Nanobody variants against a Fictibacillus SpoVT-AbrB domain-containing protein

Target, the SpoVT-AbrB domain-containing protein from Fictibacillus: MIVECDKYYMPRKNRVLLLPIQWREEFNISENDLLSVHKENNRIIITKKKNTTGFSPKFIKINKKGVITIPKAIDDELECCLHQLYINQDENSFLVVPVTTEKSS

Starting nanobody, numbered sequentially along the chain: QVQLVESGGGMVQPGGSLRLSCAASGFTFSRQSMSWVRRAPGKGPEWVSTIFKAEDLSSYADSVKGRFTISRDNAKNTLYLQMNSLKPEDTALYYCARVRVRGYIRYYDHWGQGTQVTVSS

Predicted complex (target, then binder):
């Protein structure tokens, strides 16, 4: 099941993203846990799971406030538009997905 | 002024198909997540499907997965629900609804009058 969150991310800014506490608790994510981060097509996928078959993810820490920093190498590859946080409950993952592009595309 | 107008309902035999439409106006349709919600006789609202602001994302209730397909045409400000392999249990008043998310709460701030779908022999 996909769940929409009221959290947004703009590439090439501070690269900071708050993961909502409800979903951190659901996915058993605590302070200083390592999360894998990788780009798949136009999306960033963030998960505590280590089984990201066929991908070379970056690993990041989450702080006590639930904040992560998206790696610069990943952030540089994103479209320069607003992105939104989604939850993939079936995969226990967070998705960062573009939601605003030029209207002609 | 936000308006949502559903259409395309009707009577169909079990195993049949219908395509529902929802004409939207009064807001930037392409920037909104949209849902189909249904009310069967004597029951409360049941979520059917959502198409998110990111067009590649959609989600379905287990009862309709594989049979129903949500889609949208942002150029026409229209939401669709293709319903295949219809069952008597799909009989309901179908509403198109605009999705809002505030914190952890998801709710609908607008919907139309609905379109009736009746599946019977």
């Amino acid at each position: 099941m996909i769940v929409e969150c009221d959290k947004y991310y703009m590439p090439r800014k501070n690269r900071v993203l708050l993961l909502p506490i409800q979903w951190r608790e659901e996915f058993n994510i605590s302070e200083n846990d390592l999360l894998s981060v990788h780009k798949e097509n136009n999306r960033i996928i963030i998960t505590k799971k280590k089984n990201t078959t066929g991908f070379s993810p970056k690993f990041i820490k989450i702080n006590k406030k639930g904040v992560i920093t998206i790696p610069k190498a990943i952030d540089d590859e994103l479209e320069c538009c607003l992105h939104q946080l989604y939850i993939n409950q079936d995969e226990n993952s967070f998705l960062v997905v573009p939601v605003t592009t030029e209207k002609s595309s | 002024q936000v308006q949502l107008v559903e259409s395309g309902g009707g009577m169909v035999q079990p195993g049949g198909s219908l395509r529902l439409s929802c004409a939207a106006s009064g807001f930037t349709f392409s920037r909104q997540s949209m849902s189909w919600v249904r009310r069967a006789p004597g029951k409360g609202p049941e979520w059917v499907s959502t198409i998110f602001k990111a067009e590649d994302l959609s989600s379905y209730a287990d009862s309709v997965k594989g049979r129903f397909t949500i889609s949208r045409d942002n150029a026409k400000n229209t939401l669709y629900l293709q319903m295949n392999s219809l069952k008597p249990e799909d009989t309901a008043l179908y509403y198109c609804a605009r999705v809002r998310v505030r914190g952890y709460i998801r709710y609908y701030d607008h919907w139309g009058q609905g379109t009736q779908v009746t599946v019977s022999s």

Nothing here was measured: every structure and every effect on binding is a prediction.

1. F52D/K53R/D56S, all in the binder's CDR2, was predicted to weaken binding greatly. In the parent sequence, F52 lay against target I2, E4 and Y86, while K53 formed a salt bridge with target E4, hydrogen-bonded to Y8 and touched V99. Binder D56 only grazed target R43. The variant could not be placed reliably, so its contacts are unknown. Trading an aromatic ring for a carboxylate beside the acidic E4 looks unfavorable, but the loss cannot be assigned to any one mutation.

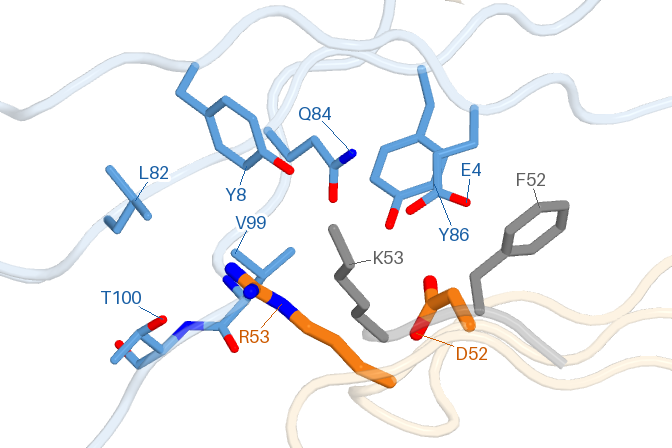
K53R and F52D laid onto the parent's pose, with old side chains in gray, new ones in orange and target residues, including E4, Y8, Y86 and V99, in blue. Throughout, dashed lines are the polar contacts of just the one model drawn; the discussion ignores those that don't recur across predictions.

2. With L57Q in CDR2, predicted binding was weaker. The leucine had rested against R43, Y86 and V97, all on strands of the target. No dependable model of the new complex emerged, but a polar amide is probably a poorer partner for a surface made of an aromatic ring, a valine and the aliphatic stem of an arginine.

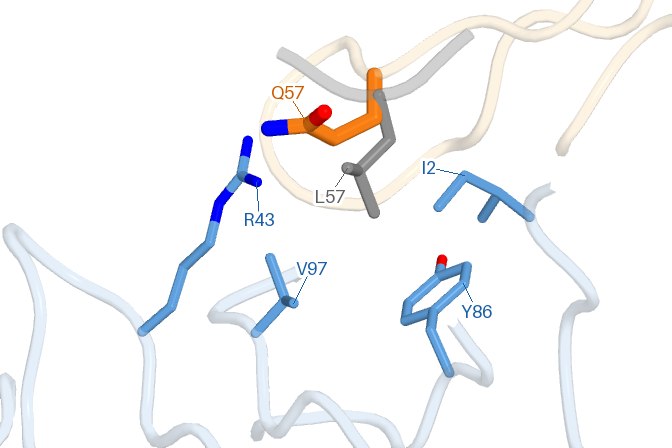
L57Q superimposed on the parent's pose, with target I2, R43, Y86 and V97.

3. F52Y/L57Y/V101Y underperformed the parent sequence by a wide margin in silico. Binder F52 and L57 had shared the surface around target Y86, and V101 in CDR3 had leaned on target E4. Tyrosine adds a hydroxyl at 52 and considerable bulk at the other two positions. Crowding is a reasonable guess, although the variant had no trustworthy pose and the mutations were not separated.

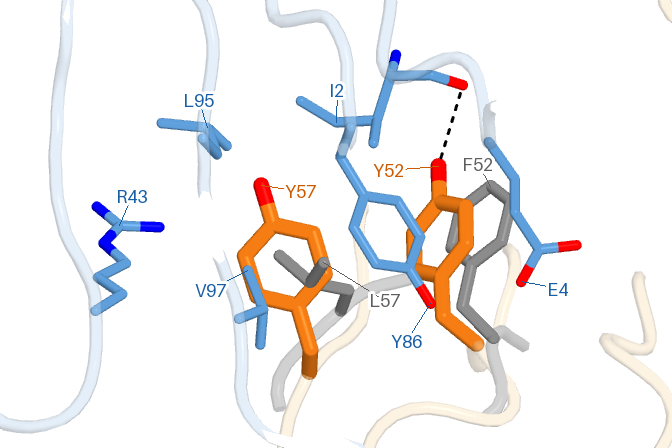
L57Y and F52Y near target I2, E4, R43, Y86, L95 and V97.

4. S33I in CDR1 was expected to reduce affinity sharply. The serine had hydrogen-bonded to target E4, the same glutamate engaged by binder K53. Isoleucine's side chain cannot make that bond and would put a branched hydrocarbon beside a charged group. Either effect could explain the result, though the variant's placement was too uncertain to tell.

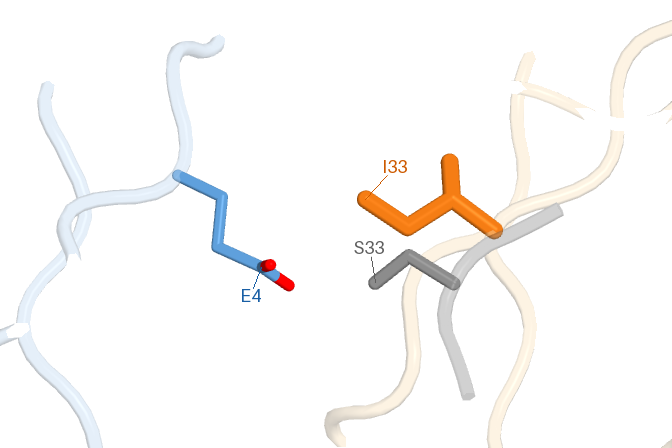
S33I beside target E4.

5. The CDR2 mutation K53L was predicted to diminish binding. Leucine might preserve some of the lysine's nonpolar contact with target V99, but it can supply neither the salt bridge to E4 nor the hydrogen bond to Y8. With no reliable structure to inspect, the likeliest reading is that the lysine's charged tip mattered.

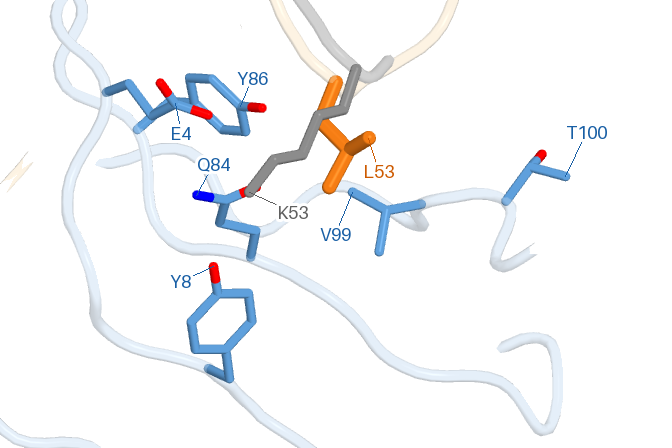
K53L among target E4, Y8, Q84, Y86, V99 and T100.

6. V101T in CDR3 underperformed in silico. The valine had sat against target E4, and threonine keeps nearly the same shape while replacing a methyl group with a hydroxyl. A hydroxyl at an interface generally needs a well-placed partner to repay the loss of its water. It may have lacked one in this background, but no convincing pose was available to check.

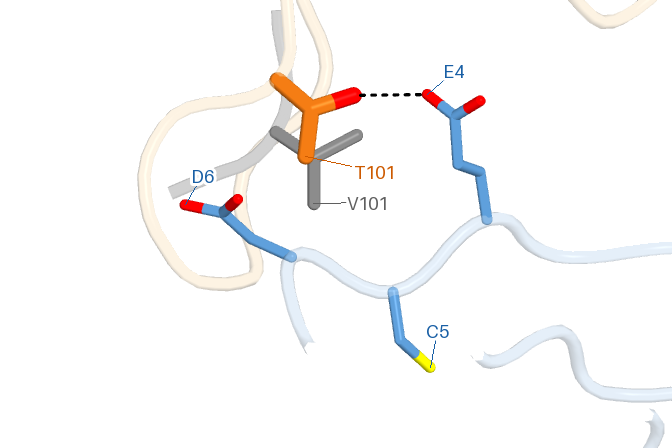
V101T next to target E4, C5 and D6.

7. Predicted binding was much weaker with A54Q. This CDR2 alanine had set its methyl group against target V97, on a strand. The variant gave no well-defined complex, but the result suggests a close approach with little room for a long, polar side chain.

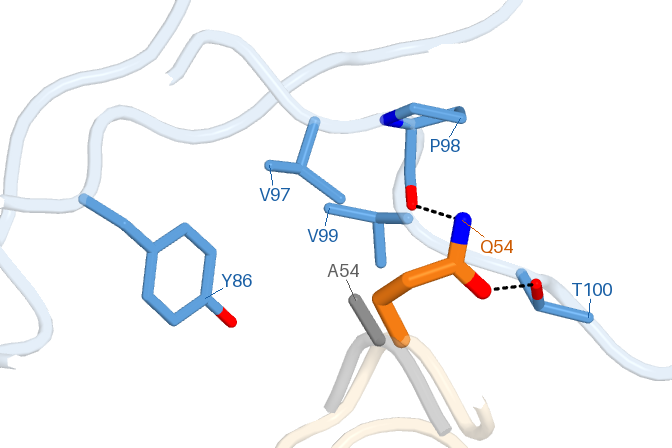
A54Q with target Y86, V97, P98, V99 and T100.

8. S33N/F52M/Y104V, one mutation in each CDR, was predicted to weaken binding severely. It altered the serine bonded to target E4, removed the ring lying on target I2, E4 and Y86, and shortened the residue that had reached target P20 and Q22. The new binding geometry was unresolved, and any of these could have contributed. The starting nanobody remained the parent sequence.

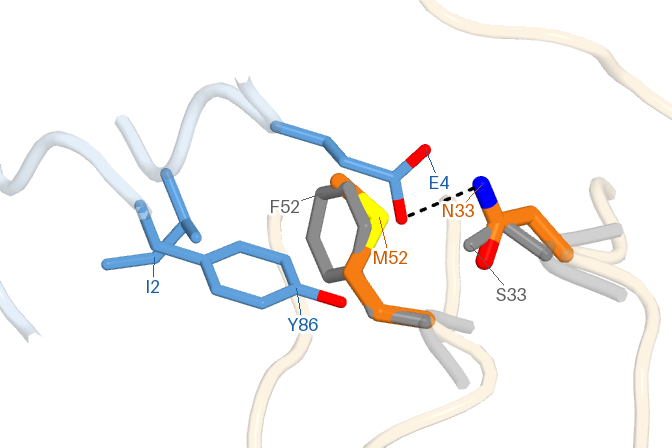
F52M and S33N near target I2, E4 and Y86.

9. Q32Y in CDR1 was predicted to strengthen binding. Neither the glutamine nor the tyrosine held a consistent target contact in these models, so direct interactions do not explain the gain. Elsewhere, binder S59 acquired a hydrogen bond to the backbone of target I2. The ring may have influenced the loop's shape or how the nanobody sat. Q32Y was carried into the parent sequence.

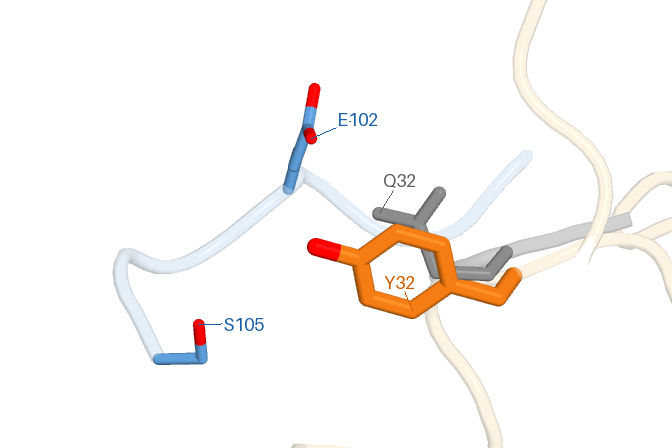
Q32Y with target E102 and S105.

10. Adding R31Y, also in CDR1, was predicted to boost binding substantially. The arginine had touched target T101, whereas the tyrosine lay along the target loop at T100, T101 and E102 and made a hydrogen bond from its backbone to T101. Other contacts appeared too: binder K53 hydrogen-bonded to target Q84, binder V101 reached target C5, and binder G103 formed a backbone-to-backbone hydrogen bond with target D6. A broad, rigid ring probably suited this loop better than a flexible arginine and helped the other CDRs settle. The parent sequence now carried R31Y/Q32Y.

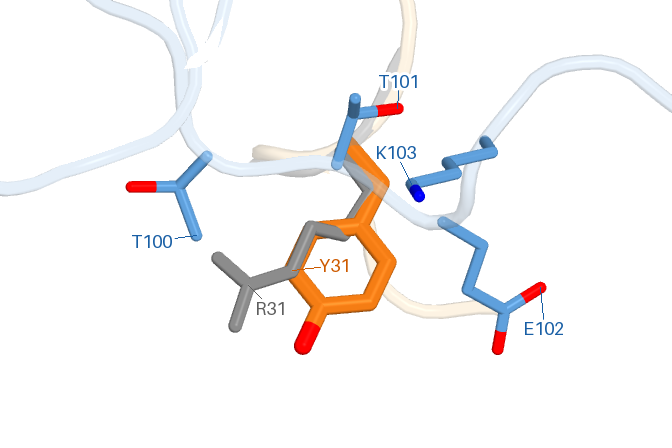
R31Y alongside target T100, T101, E102 and K103.

11. Y31V/S58D/G103D was expected to reduce affinity relative to that new parent sequence. V31 still touched target T100, T101 and E102 but lost the backbone hydrogen bond, and binder K53 lost its bond to target Q84. Position 58 in CDR2 only brushed target I2 with either residue. In CDR3, D103 retained a backbone hydrogen bond to target D6 but brought its own negative charge close to that aspartate. Added contacts from binder L57 to target I2, and from binder Y104 to target C5 and P20, did not make up the difference. Charge repulsion and the smaller residue at 31 are both plausible causes.

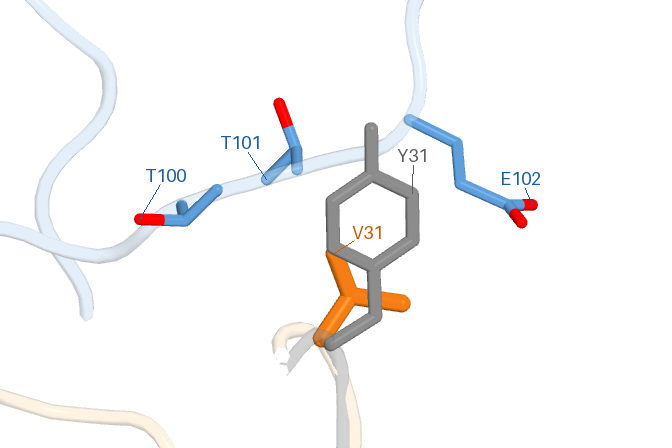
Y31V alongside target T100, T101 and E102.

12. D56G/V101T/Y104F outperformed the parent sequence in silico. In CDR2, G56 gave up the aspartate's salt bridge and backbone hydrogen bond to target R43, while the backbone of neighboring E55 picked up a bond to that arginine. In CDR3, where valine had only touched target E4 and C5, binder T101 hydrogen-bonded to E4 and lay against C5 and D6. F104 lost the tyrosine's hydrogen bond to target Q22 but stayed against the helical Q22 and W23. The new bond to E4 may have helped, yet V101T alone had underperformed in variant 6, so either its effect depended on the background or the other mutations outweighed it. All three were carried forward.

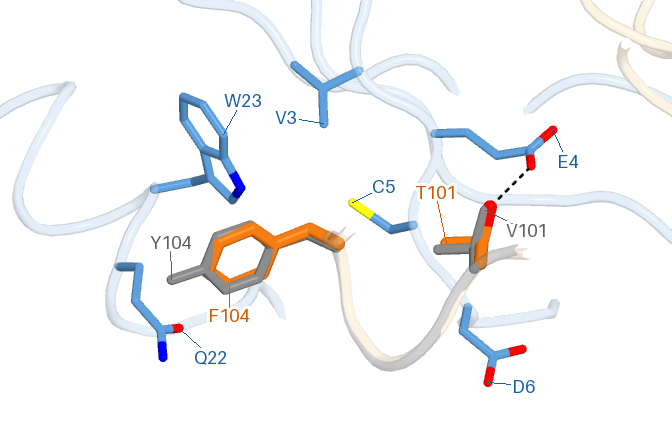
Y104F and V101T with target V3, E4, C5, D6, Q22 and W23.

13. For S30V/Y31G/S59Y, predicted binding was far weaker. Binder S30 had made only a glancing contact with target T100, but Y31 had covered the T100 to E102 loop, and S59 in CDR2 had bonded to the backbone of target I2. Glycine removes the ring and may loosen CDR1, while tyrosine at 59 carries its hydroxyl much farther out than serine does. Both could be costly, though the variant lacked a credible pose and neither was tested alone.

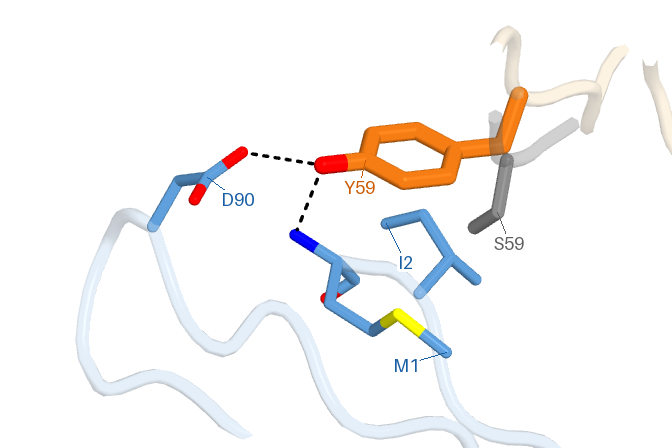
S59Y near target M1, I2 and D90.

14. V99T in CDR3 left predicted binding essentially unchanged. The valine had only skimmed target E4, and the threonine had no persistent target contact. Nearby, binder T101 gained packing against target E4 and lost it against D6. Position 99 seemed peripheral enough to tolerate a polar residue of similar size, and the parent sequence kept its valine.

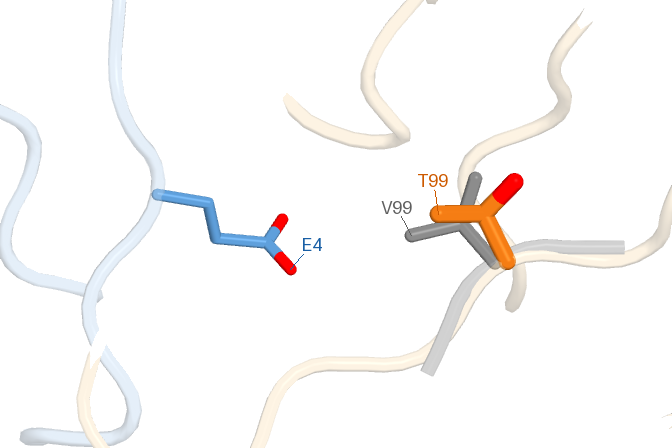
V99T with target E4.

15. L57D was predicted to diminish binding heavily. In the parent sequence, this CDR2 leucine nestled against target R43, Y86 and L95. An aspartate might look like a partner for R43, but no reliable complex supported that pairing. Together with L57Q, the result suggests that this patch favors nonpolar coverage and is a poor place to bury a short, charged side chain.

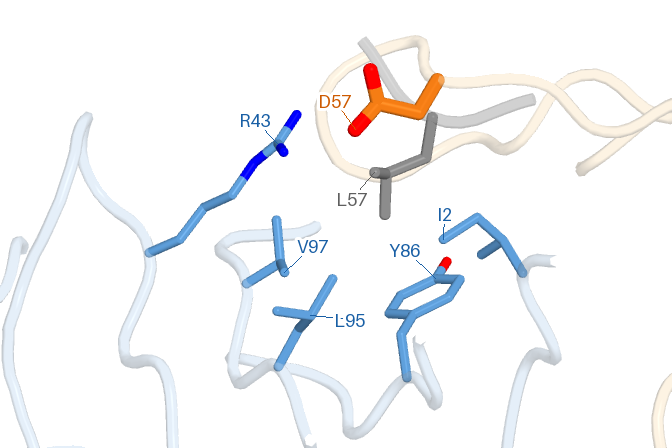
L57D overlaid on the parent's pose, with target I2, R43, Y86, L95 and V97.

16. K53F in CDR2 was expected to reduce affinity greatly. The lysine had formed a salt bridge with target E4, hydrogen-bonded to Q84 and touched target T101, whereas the phenylalanine rested on target V99 and T100. Binder A54 gained a backbone hydrogen bond to target Y86, but binder Y31 lost contact with target T100, and the hydrogen bonds from binder Y32 to target E102 and from binder E55 to target R43 disappeared. As with K53L, hydrophobic contact apparently could not replace the lysine's polar interactions, and the mutation was not kept.

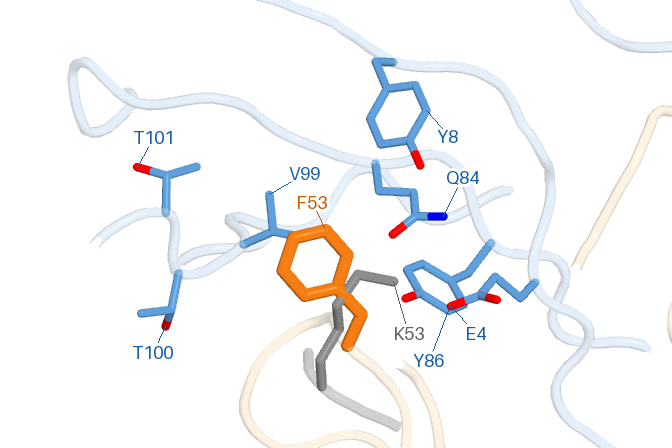
K53F among target E4, Y8, Q84, Y86, V99, T100 and T101.

The best design overall was variant 12, which carried R31Y/Q32Y/D56G/V101T/Y104F. Its predicted binding was much stronger than that of the starting nanobody, and its interface was modelled with confidence.

Final sequence: QVQLVESGGGMVQPGGSLRLSCAASGFTFSYYSMSWVRRAPGKGPEWVSTIFKAEGLSSYADSVKGRFTISRDNAKNTLYLQMNSLKPEDTALYYCARVRTRGFIRYYDHWGQGTQVTVSS

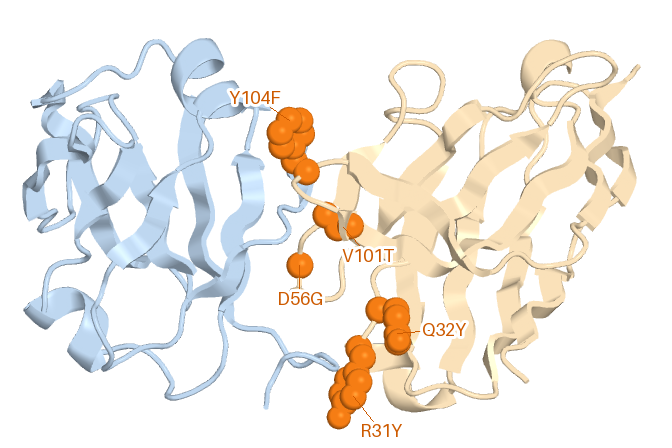
The whole final complex, with the target in pale blue, the binder in pale orange and the side chains that differ from the start as orange spheres.

Taken together, the predictions favor a binder that surrounds target E4 with polar partners and covers the adjacent strands with nonpolar side chains. On the binder, that means lysine at 53 for the salt bridge, a small hydrogen-bonding serine at 33, and phenylalanine at 52, alanine at 54 and leucine at 57 around target Y86. The case for F52 rests on its contacts and on combined mutations only.

Around this center, the predictions favor tyrosines at 31 and 32, facing the target's T100 to E102 loop, with Y31 giving the largest gain from a single mutation. The best model also used binder S59 and G103 to bond with the target backbone at I2 and D6, and an aromatic ring at 104 to meet target Q22 and W23. Threonine at binder position 101 offered E4 another hydrogen bond, but was favored only alongside D56G/Y104F in the R31Y/Q32Y background.

The predictions argue against hydrophobic replacements at 33 or 53, polar or acidic residues at 57, and a long side chain at 54. With less certainty, because these mutations came in groups, they also disfavor shrinking residue 31, crowding 52, 57, 59 or 101 with tyrosine, and placing an aspartate next to target E4 or D6.